Notes on a designed minibinder for a recombinase catalytic domain

The most distinctive residue of this site was a phenylalanine on a target helix, a greasy aromatic ring in a neighborhood well supplied with charge. The target was the resolvase/invertase-type recombinase catalytic domain-containing protein from Lacrimispora; enzymes of this family cut and rejoin DNA. The binder was a 71-residue minibinder with two helices and a short loop at its end. No measured affinities support anything below: structures and outcomes alike were computed.

Target sequence: MKTDNKKSVSRNAWIYCRVASNENNSIEMQRDRLIRFANERGFNIAGISQDIGSGLDFSRKGLAETKKAVCSKNADVVLVFNVSRIGRDTLKTTAYMKELNTLGAEFLSPTDGTIDIDFLEDAISRYYIKELS
Starting binder sequence: QEEEEDRDEEEDRKRQKKFRRRLKKRLKEMLKKLEKAESKTKDKEERREFERKIKQLRIFINWLEDEDEDD

Modelled complex:
């Protein structure tokens, strides 16, 4: 992100979708909702990736594609329906989101707005400190 | 060796469930404290900060409660 002091540049969004099984076009419905959201907000849609698989499996190819887009600076916003689409493993989900956030990506949801992963990490850290005391 | 791998996966799942449950309990305790503090504050800027924190807590509590809907 080299132009963060300018207002005229549209944000580049990457859409990520996941379902455990694709019954009744569920992944397409998720994708369509996120596309509408991106258009409503005026985002440039840099790409879309999706997985049919478990939220506990972090070797999903769509997650790798999303990370690659952020690493290469093709996207600075990741659009998801909610955190559960990224994962259901508490620590692996947190680590993935923090890594992409450190690389410059913001996570955004149509219903939740901005998802602040630093807030969650702070809460986890305080949990460990309390357990030690 | 295959039996040992199955046992390790089972124990890892149990540890994750326990951690998730305890984290959820902590976040709910934080939510209750922040909601109480928000109701007592008179400063508009401080209330707005409480509201932002409360929203984040609800996002993550909902995530931790979302257990089997698509798995």
């Amino acid at each position: 992100m080299k132009t963060d002091n300018k207002k005229s540049v549209s944000r580049n969004a990457w859409i990520y979708c996941r379902v455990a099984s694709n019954e009744n076009n569920s992944i397409e419905m998720q994708r369509d909702r996120l596309i509408r959201f991106a258009n409503e907000r005026g985002f440039n849609i840099a790409g879309i990736s999706q997985d049919i698989g478990s939220g506990l499996d972090f070797s999903r190819k769509g997650l790798a594609e999303t990370k690659k887009a952020v690493c290469s600076k093709n996207a600075d916003v990741v659009l998801v329906f909610n955190v559960s689409r990224i994962g259901r493993d508490t620590l692996k989900t947190t680590a993935y989101m923090k890594e992409l956030n450190t690389l410059g990506a913001e996570f955004l949801s149509p219903t939740d707005g901005t998802i602040d992963i630093d807030f969650l990490e702070d809460a986890i850290s305080r949990y460990y400190i309390k357990e030690l005391s | 060796q295959e039996e040992e791998e199955d046992r390790d996966e089972e124990e890892d799942r149990k540890r994750q469930k326990k951690f998730r449950r305890r984290l959820k309990k902590r976040l709910k305790e934080m939510l209750k404290k922040l909601e109480k503090a928000e109701s007592k504050t008179k400063d508009k800027e401080e209330r707005r900060e409480f509201e932002r924190k409360i929203k984040q807590l609800r996002i993550f509590i909902n995530w931790l409660e979302d257990e089997d809907e698509d798995d």

The phenylalanine was the target's F119. In the starting model, the binder's F60, L57, K53 and Q56, all on helix 2, lay against it. Farther along that helix, W63 sat among the target's V83, S84, T90, T93 and L120. Helix 1 ran beside the target's Y127, and the end loop lay near R88 and R18. Each variant below was compared with the reference, meaning the best design so far.

The first variant carried E67D, in the end loop. The effect of E67D on binding was predicted to be neutral, or close to it. E67 had made a hydrogen bond from its own backbone to the target's R88, and D67 only grazed that residue. Both side chains are acidic, so the charge near R88 was kept, which may be why little changed. The reference stayed as it was.

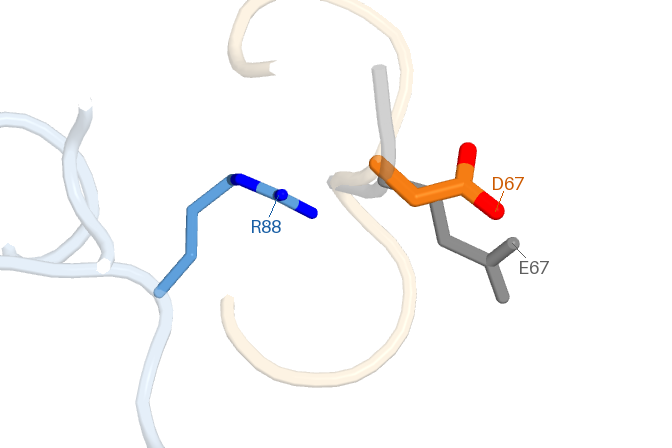
Close-up of E67D, with the old side chain in gray, the new one in orange and the target's R88 in blue. Here and below, any dashes link polar atoms that lie close in one sampled model; the discussion ignores those that don't recur across predictions.

The second variant carried L57A, on helix 2. The L57A variant's grip on the target was predicted to be tighter than before, and it became the reference. Both L57 and A57 touched the target's F119. Around the edit, the binder's M30 now reached F119, L23 reached A123 and K55 reached D112, while the loop lost D66's backbone hydrogen bond to R88 and D70's salt bridge with R18. The smaller side chain perhaps left room for M30, though the contacts don't settle the matter.

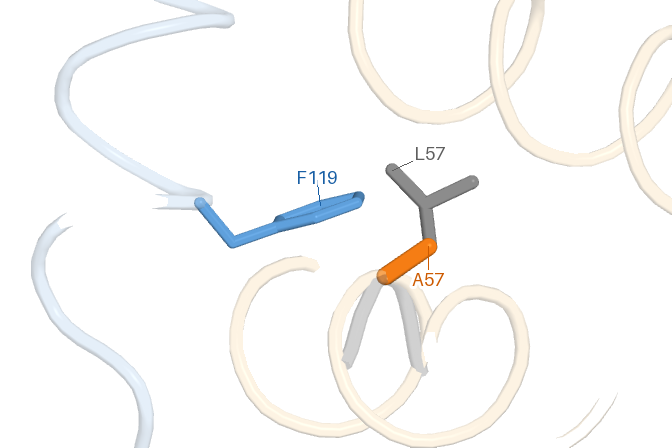
Close-up of L57A, with the target's F119 drawn.

The third variant carried E69K, in the end loop. Given E69K, the variant was expected to roughly equal the reference in binding the target, so the reference was kept. Neither E69 nor K69 held a steady contact with the target. Even a full reversal of charge probably matters little where a side chain has no settled partner.

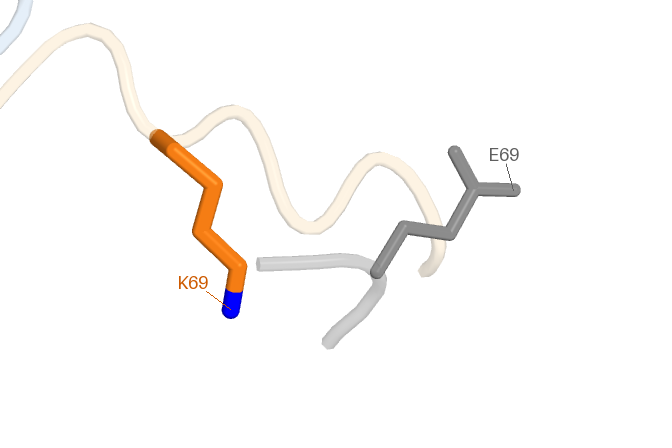
Close-up of E69K, with the old binder laid onto the new pose and no target residue close enough to be drawn.

The fourth variant carried E67D again, this time on the reference that held A57. In the E67D variant, the bond with the target was predicted to be about as strong as in the reference, which did not change. Here E67 had already lost its hydrogen bond, and both it and D67 made only slight contact with the target's R88. One weakly placed acid had replaced another.

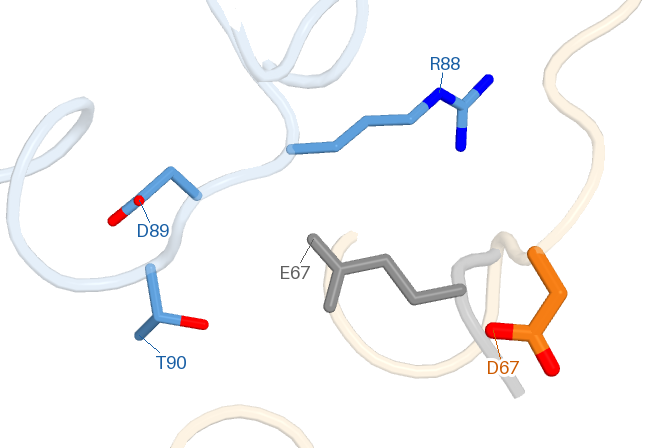
Close-up of E67D on the later reference, with the target's R88, D89 and T90 drawn.

The fifth variant carried F60E, in the middle of the helix 2 contact surface. F60E, compared with the reference, was predicted to reduce affinity for the target by a large margin, and it was not carried forward. F60 had rested against the target's I115, D116, F119 and L120. The model of E60 gave no placement that could be trusted, so its new contacts can't be read. A likely reason is that a charged side chain suits these mostly nonpolar neighbors poorly.

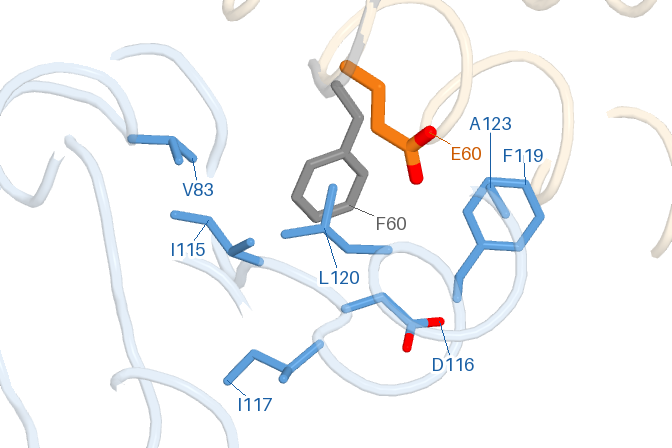
Close-up of F60E, with the target's V83, I115, D116, I117, F119, L120 and A123 drawn.

The sixth variant carried D70E, near the end of the loop. The effect of D70E on binding was predicted to be about neutral, and the reference stayed. D70 had no steady partner in the reference, whereas E70 lay against the target's R88 and formed a salt bridge with it. The opposite charges account for the new contact, but not for its lack of visible benefit.

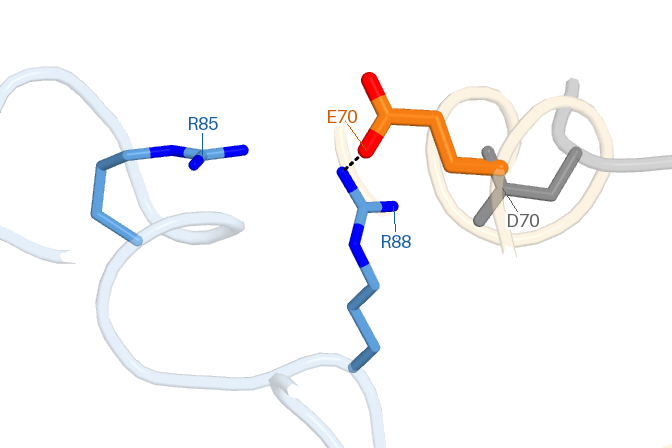
Close-up of D70E, with the old binder laid onto the new pose and the target's R85 and R88 drawn.

The seventh variant carried R26A, on helix 1. The R26A variant's grip on the target was predicted to be about as firm as before, no tighter or looser, and the reference was kept. R26 had sat close to the target's K130, two positive charges near each other. A26 removed that clash but touched nothing steadily, so relief of the repulsion alone seems to have been worth little.

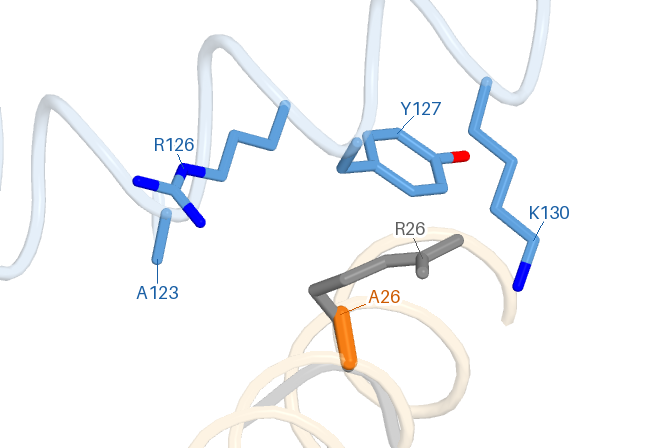
Close-up of R26A, with the target's A123, R126, Y127 and K130 drawn.

The eighth variant carried M30E, on helix 1. Given M30E, the variant was expected to match the reference closely in binding the target, and it did not replace it. M30 had lain against the target's F119 and A123; E30 instead formed a salt bridge with R126. Elsewhere, I59 gained contact with I115 and L23 lost A123. One plausible reading is that the new charge pairing made up for the lost nonpolar contact.

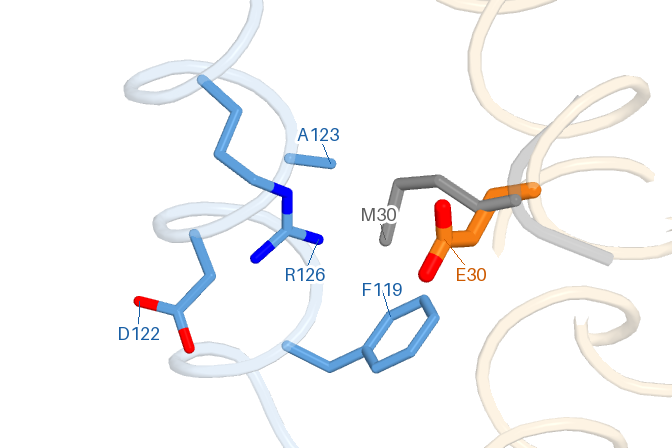
Close-up of M30E, with the target's F119, D122, A123 and R126 drawn.

The ninth variant carried E67N, in the end loop. In the E67N variant, the bond with the target was predicted to be about as strong as in the reference, which was retained. E67 had only grazed the target's R88, and N67 had no steady contact. The binder's D71 now formed a salt bridge with R88, so another acid nearby may have stood in for the one removed.

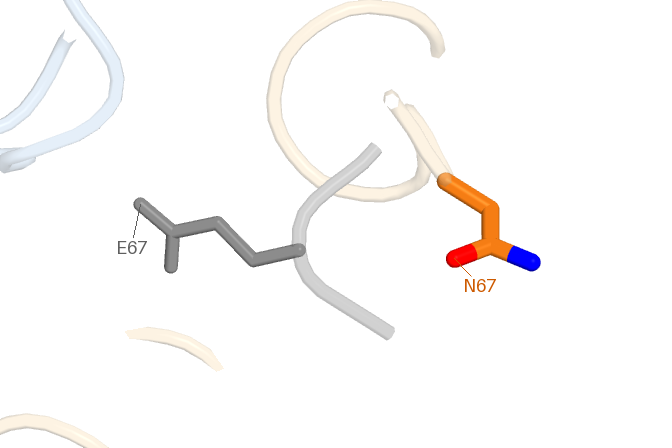
Close-up of E67N, with the old binder laid onto the new pose and no target residue close enough to be drawn.

The tenth variant carried I59E, on helix 2. I59E, compared with the reference, was predicted to reduce affinity for the target severely, and it was dropped. I59 had rested against the target's D112. E59 stayed beside that residue, but now as one negative charge facing another, and repulsion is the likely cost. D66 also lost its hydrogen bond to S84, while L64 gained contact with T90 and D71 a salt bridge with R88.

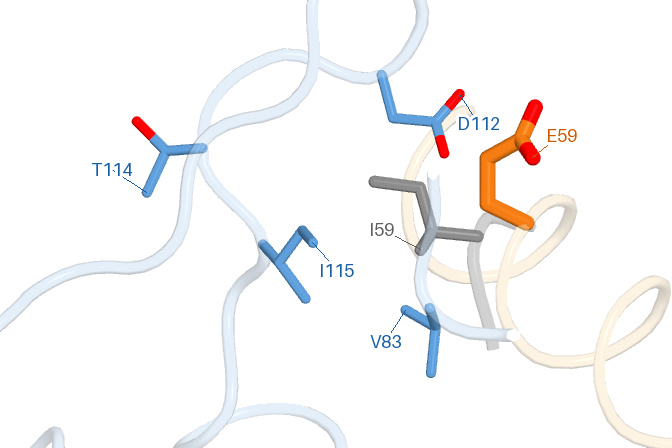
Close-up of I59E, with the target's V83, D112, T114 and I115 drawn.

The eleventh variant carried R22L, on helix 1. The effect of R22L on binding was predicted to be roughly neutral, leaving the reference in place. R22 had lain against the target's Y127 and formed a salt bridge with E131; L22 held no steady contact. D71 gained a salt bridge with R88, which might have offset the loss, though the contacts alone can't show that.

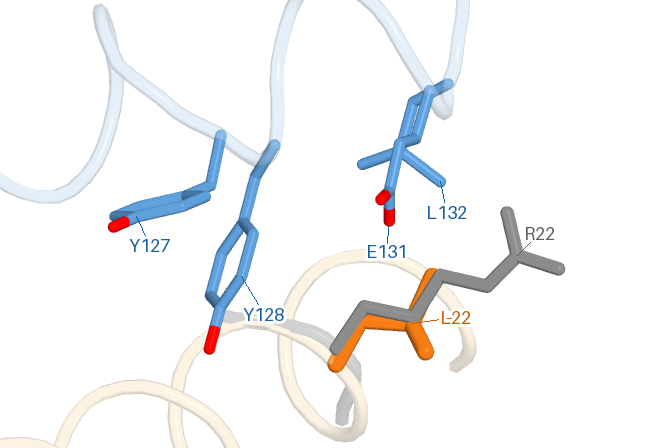
Close-up of R22L, with the target's Y127, Y128, E131 and L132 drawn.

The twelfth variant carried L23T+I59E, one edit on each helix. The L23T+I59E variant's grip on the target was predicted to be far looser than before, and the reference stood. L23 had rested against the target's A123 and I124, whereas T23 made only slight contact with I124 and Y127. E59 again sat beside D112 with like charge. Since I59E alone had brought a similarly large predicted loss, the share due to L23T can't be separated.

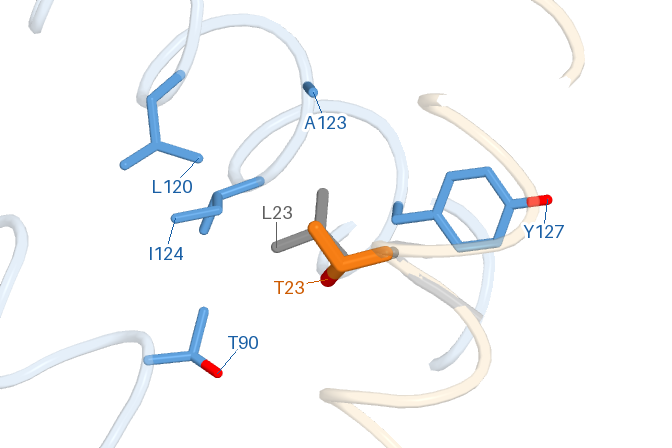
Close-up of L23T, with the target's T90, L120, A123, I124 and Y127 drawn.

The thirteenth variant carried F60M, on helix 2. Given F60M, the variant was expected to fall far short of the reference in binding the target, and it went no further. M60 kept contact with the target's F119 and L120 and added A123 and I124, but lost I115 and D116. As methionine is also nonpolar, greasiness alone was evidently not enough; the aromatic ring of F60 may have fitted this spot better.

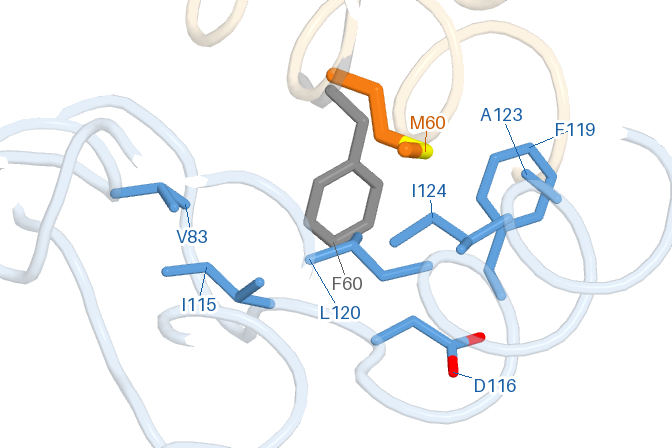
Close-up of F60M, with the target's V83, I115, D116, F119, L120, A123 and I124 drawn.

The fourteenth variant carried M30E+W63A, on helix 1 and helix 2. In the M30E+W63A variant, the bond with the target was predicted to be far weaker than in the reference, which remained. E30 formed its salt bridge with the target's R126 as before. W63 had touched V83, S84, T90, T93 and L120 and hydrogen-bonded to the backbone of G87; A63 kept only V83. Because M30E alone had been about neutral, the loss probably came mostly from removing the large aromatic side chain.

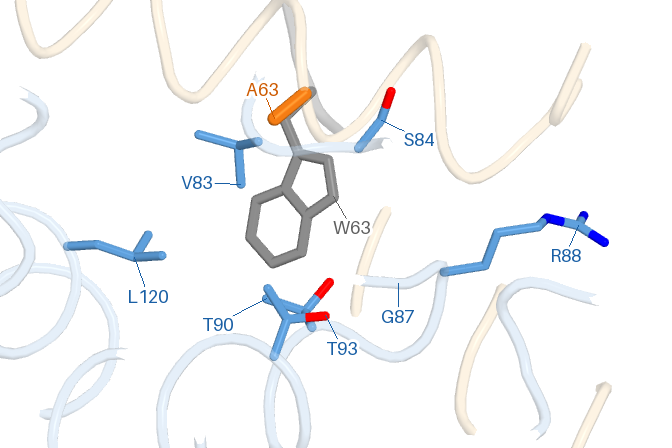
Close-up of W63A, with the target's V83, S84, G87, R88, T90, T93 and L120 drawn.

The fifteenth variant carried Q16N+R26F, both on helix 1. Q16N+R26F, compared with the reference, was predicted to enhance affinity for the target, and the pair became the new reference. Q16 had only grazed the target's D89; N16 lay against it and hydrogen-bonded to T90 and to the backbone of R88 and T90. F26 replaced an arginine near K130 with a ring resting on R126, Y127 and K130. R26A had been about neutral, so any gain at 26 likely came from the aromatic contacts, but the two edits were never tested apart.

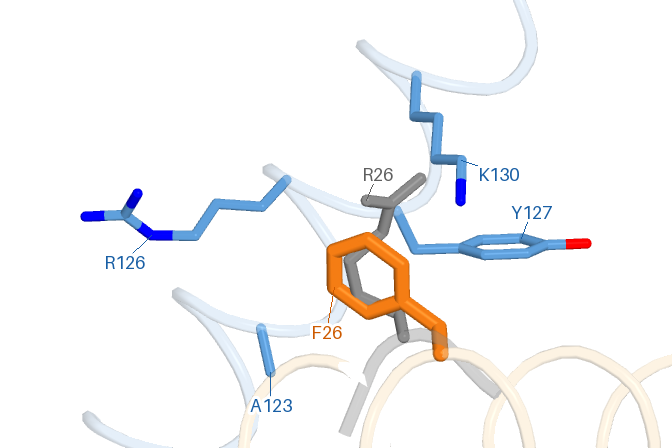
Close-up of R26F, with the target's A123, R126, Y127 and K130 drawn.

The sixteenth variant carried L34W+K44R, on helix 1 and helix 2. The effect of L34W+K44R on binding was predicted to be about neutral, so the reference was unchanged. L34 had no steady contact, while W34 lay against the target's F119; position 44 touched nothing before or after. L27 also reached F119, but R20 lost R88 and M30 lost A123. These losses may have cancelled the added aromatic contact.

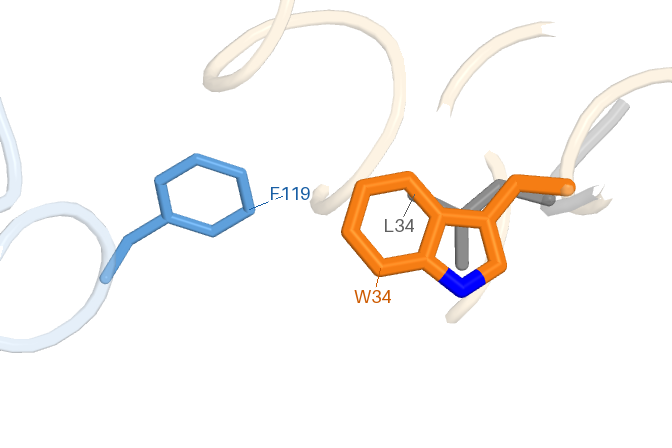
Close-up of L34W, with the target's F119 drawn.

The seventeenth variant carried S39K+D71E, at the end of helix 1 and in the end loop. The S39K+D71E variant's grip on the target was predicted to be about the same as before, and the reference was kept. Position 39 had no steady contact with either side chain. D71 had only grazed the target's A20, and E71 lost even that, so there was little contact to lose.

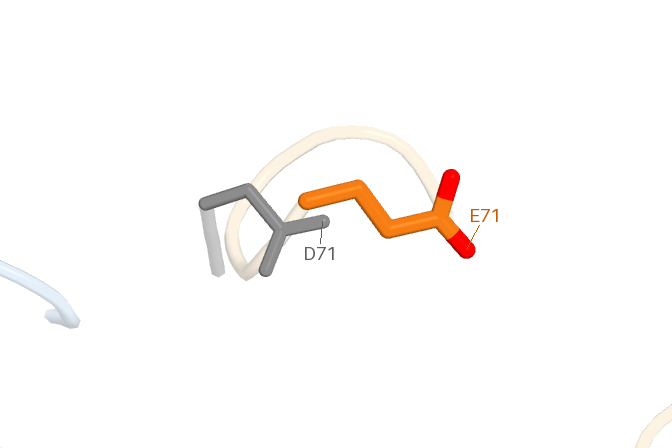
Close-up of D71E, with no target residue close enough to be drawn.

The best design overall therefore carried L57A+Q16N+R26F, and was predicted to bind far better than the starting design.

Final binder sequence: QEEEEDRDEEEDRKRNKKFRRRLKKFLKEMLKKLEKAESKTKDKEERREFERKIKQARIFINWLEDEDEDD

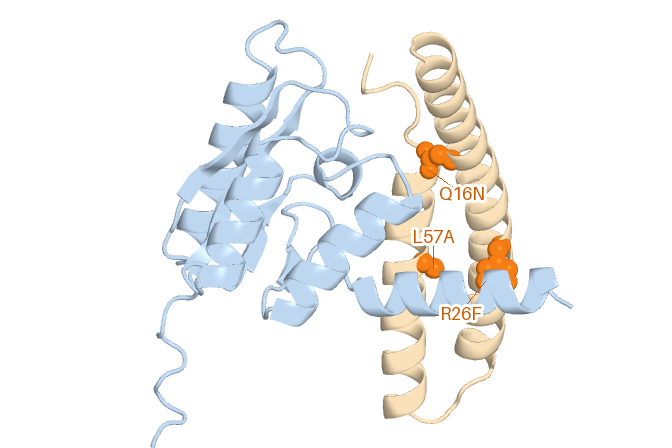
The whole final complex, with the target in pale blue, the binder in pale orange and the side chains that differ from the start as orange spheres.

What did this target want from a binder? The predictions favored a nonpolar core on helix 2. Position 60 called for phenylalanine, against the target's I115, F119 and L120; neither glutamate nor methionine served. Position 63 called for a large aromatic such as tryptophan, though its loss was seen only alongside M30E. Position 59 favored isoleucine, and an acid beside the target's D112 was to be avoided. Position 57 favored a small alanine, even next to F119.

On helix 1, the predictions favored asparagine at 16, near D89 and T90, together with phenylalanine at 26, near Y127 and K130, with the credit still shared between them. Removing the arginine at 26 was not enough by itself. Position 30 accepted methionine or glutamate, and position 22 arginine or leucine. Leucine at 23 was the safer choice, but its replacement was never tested alone.

The end loop was forgiving. Single edits at 67, 69 and 70 changed little in prediction, even when they made or lost contacts with R88. The broader lesson was that a new contact did not guarantee a predicted gain, and that the nonpolar core of helix 2 deserved protection first.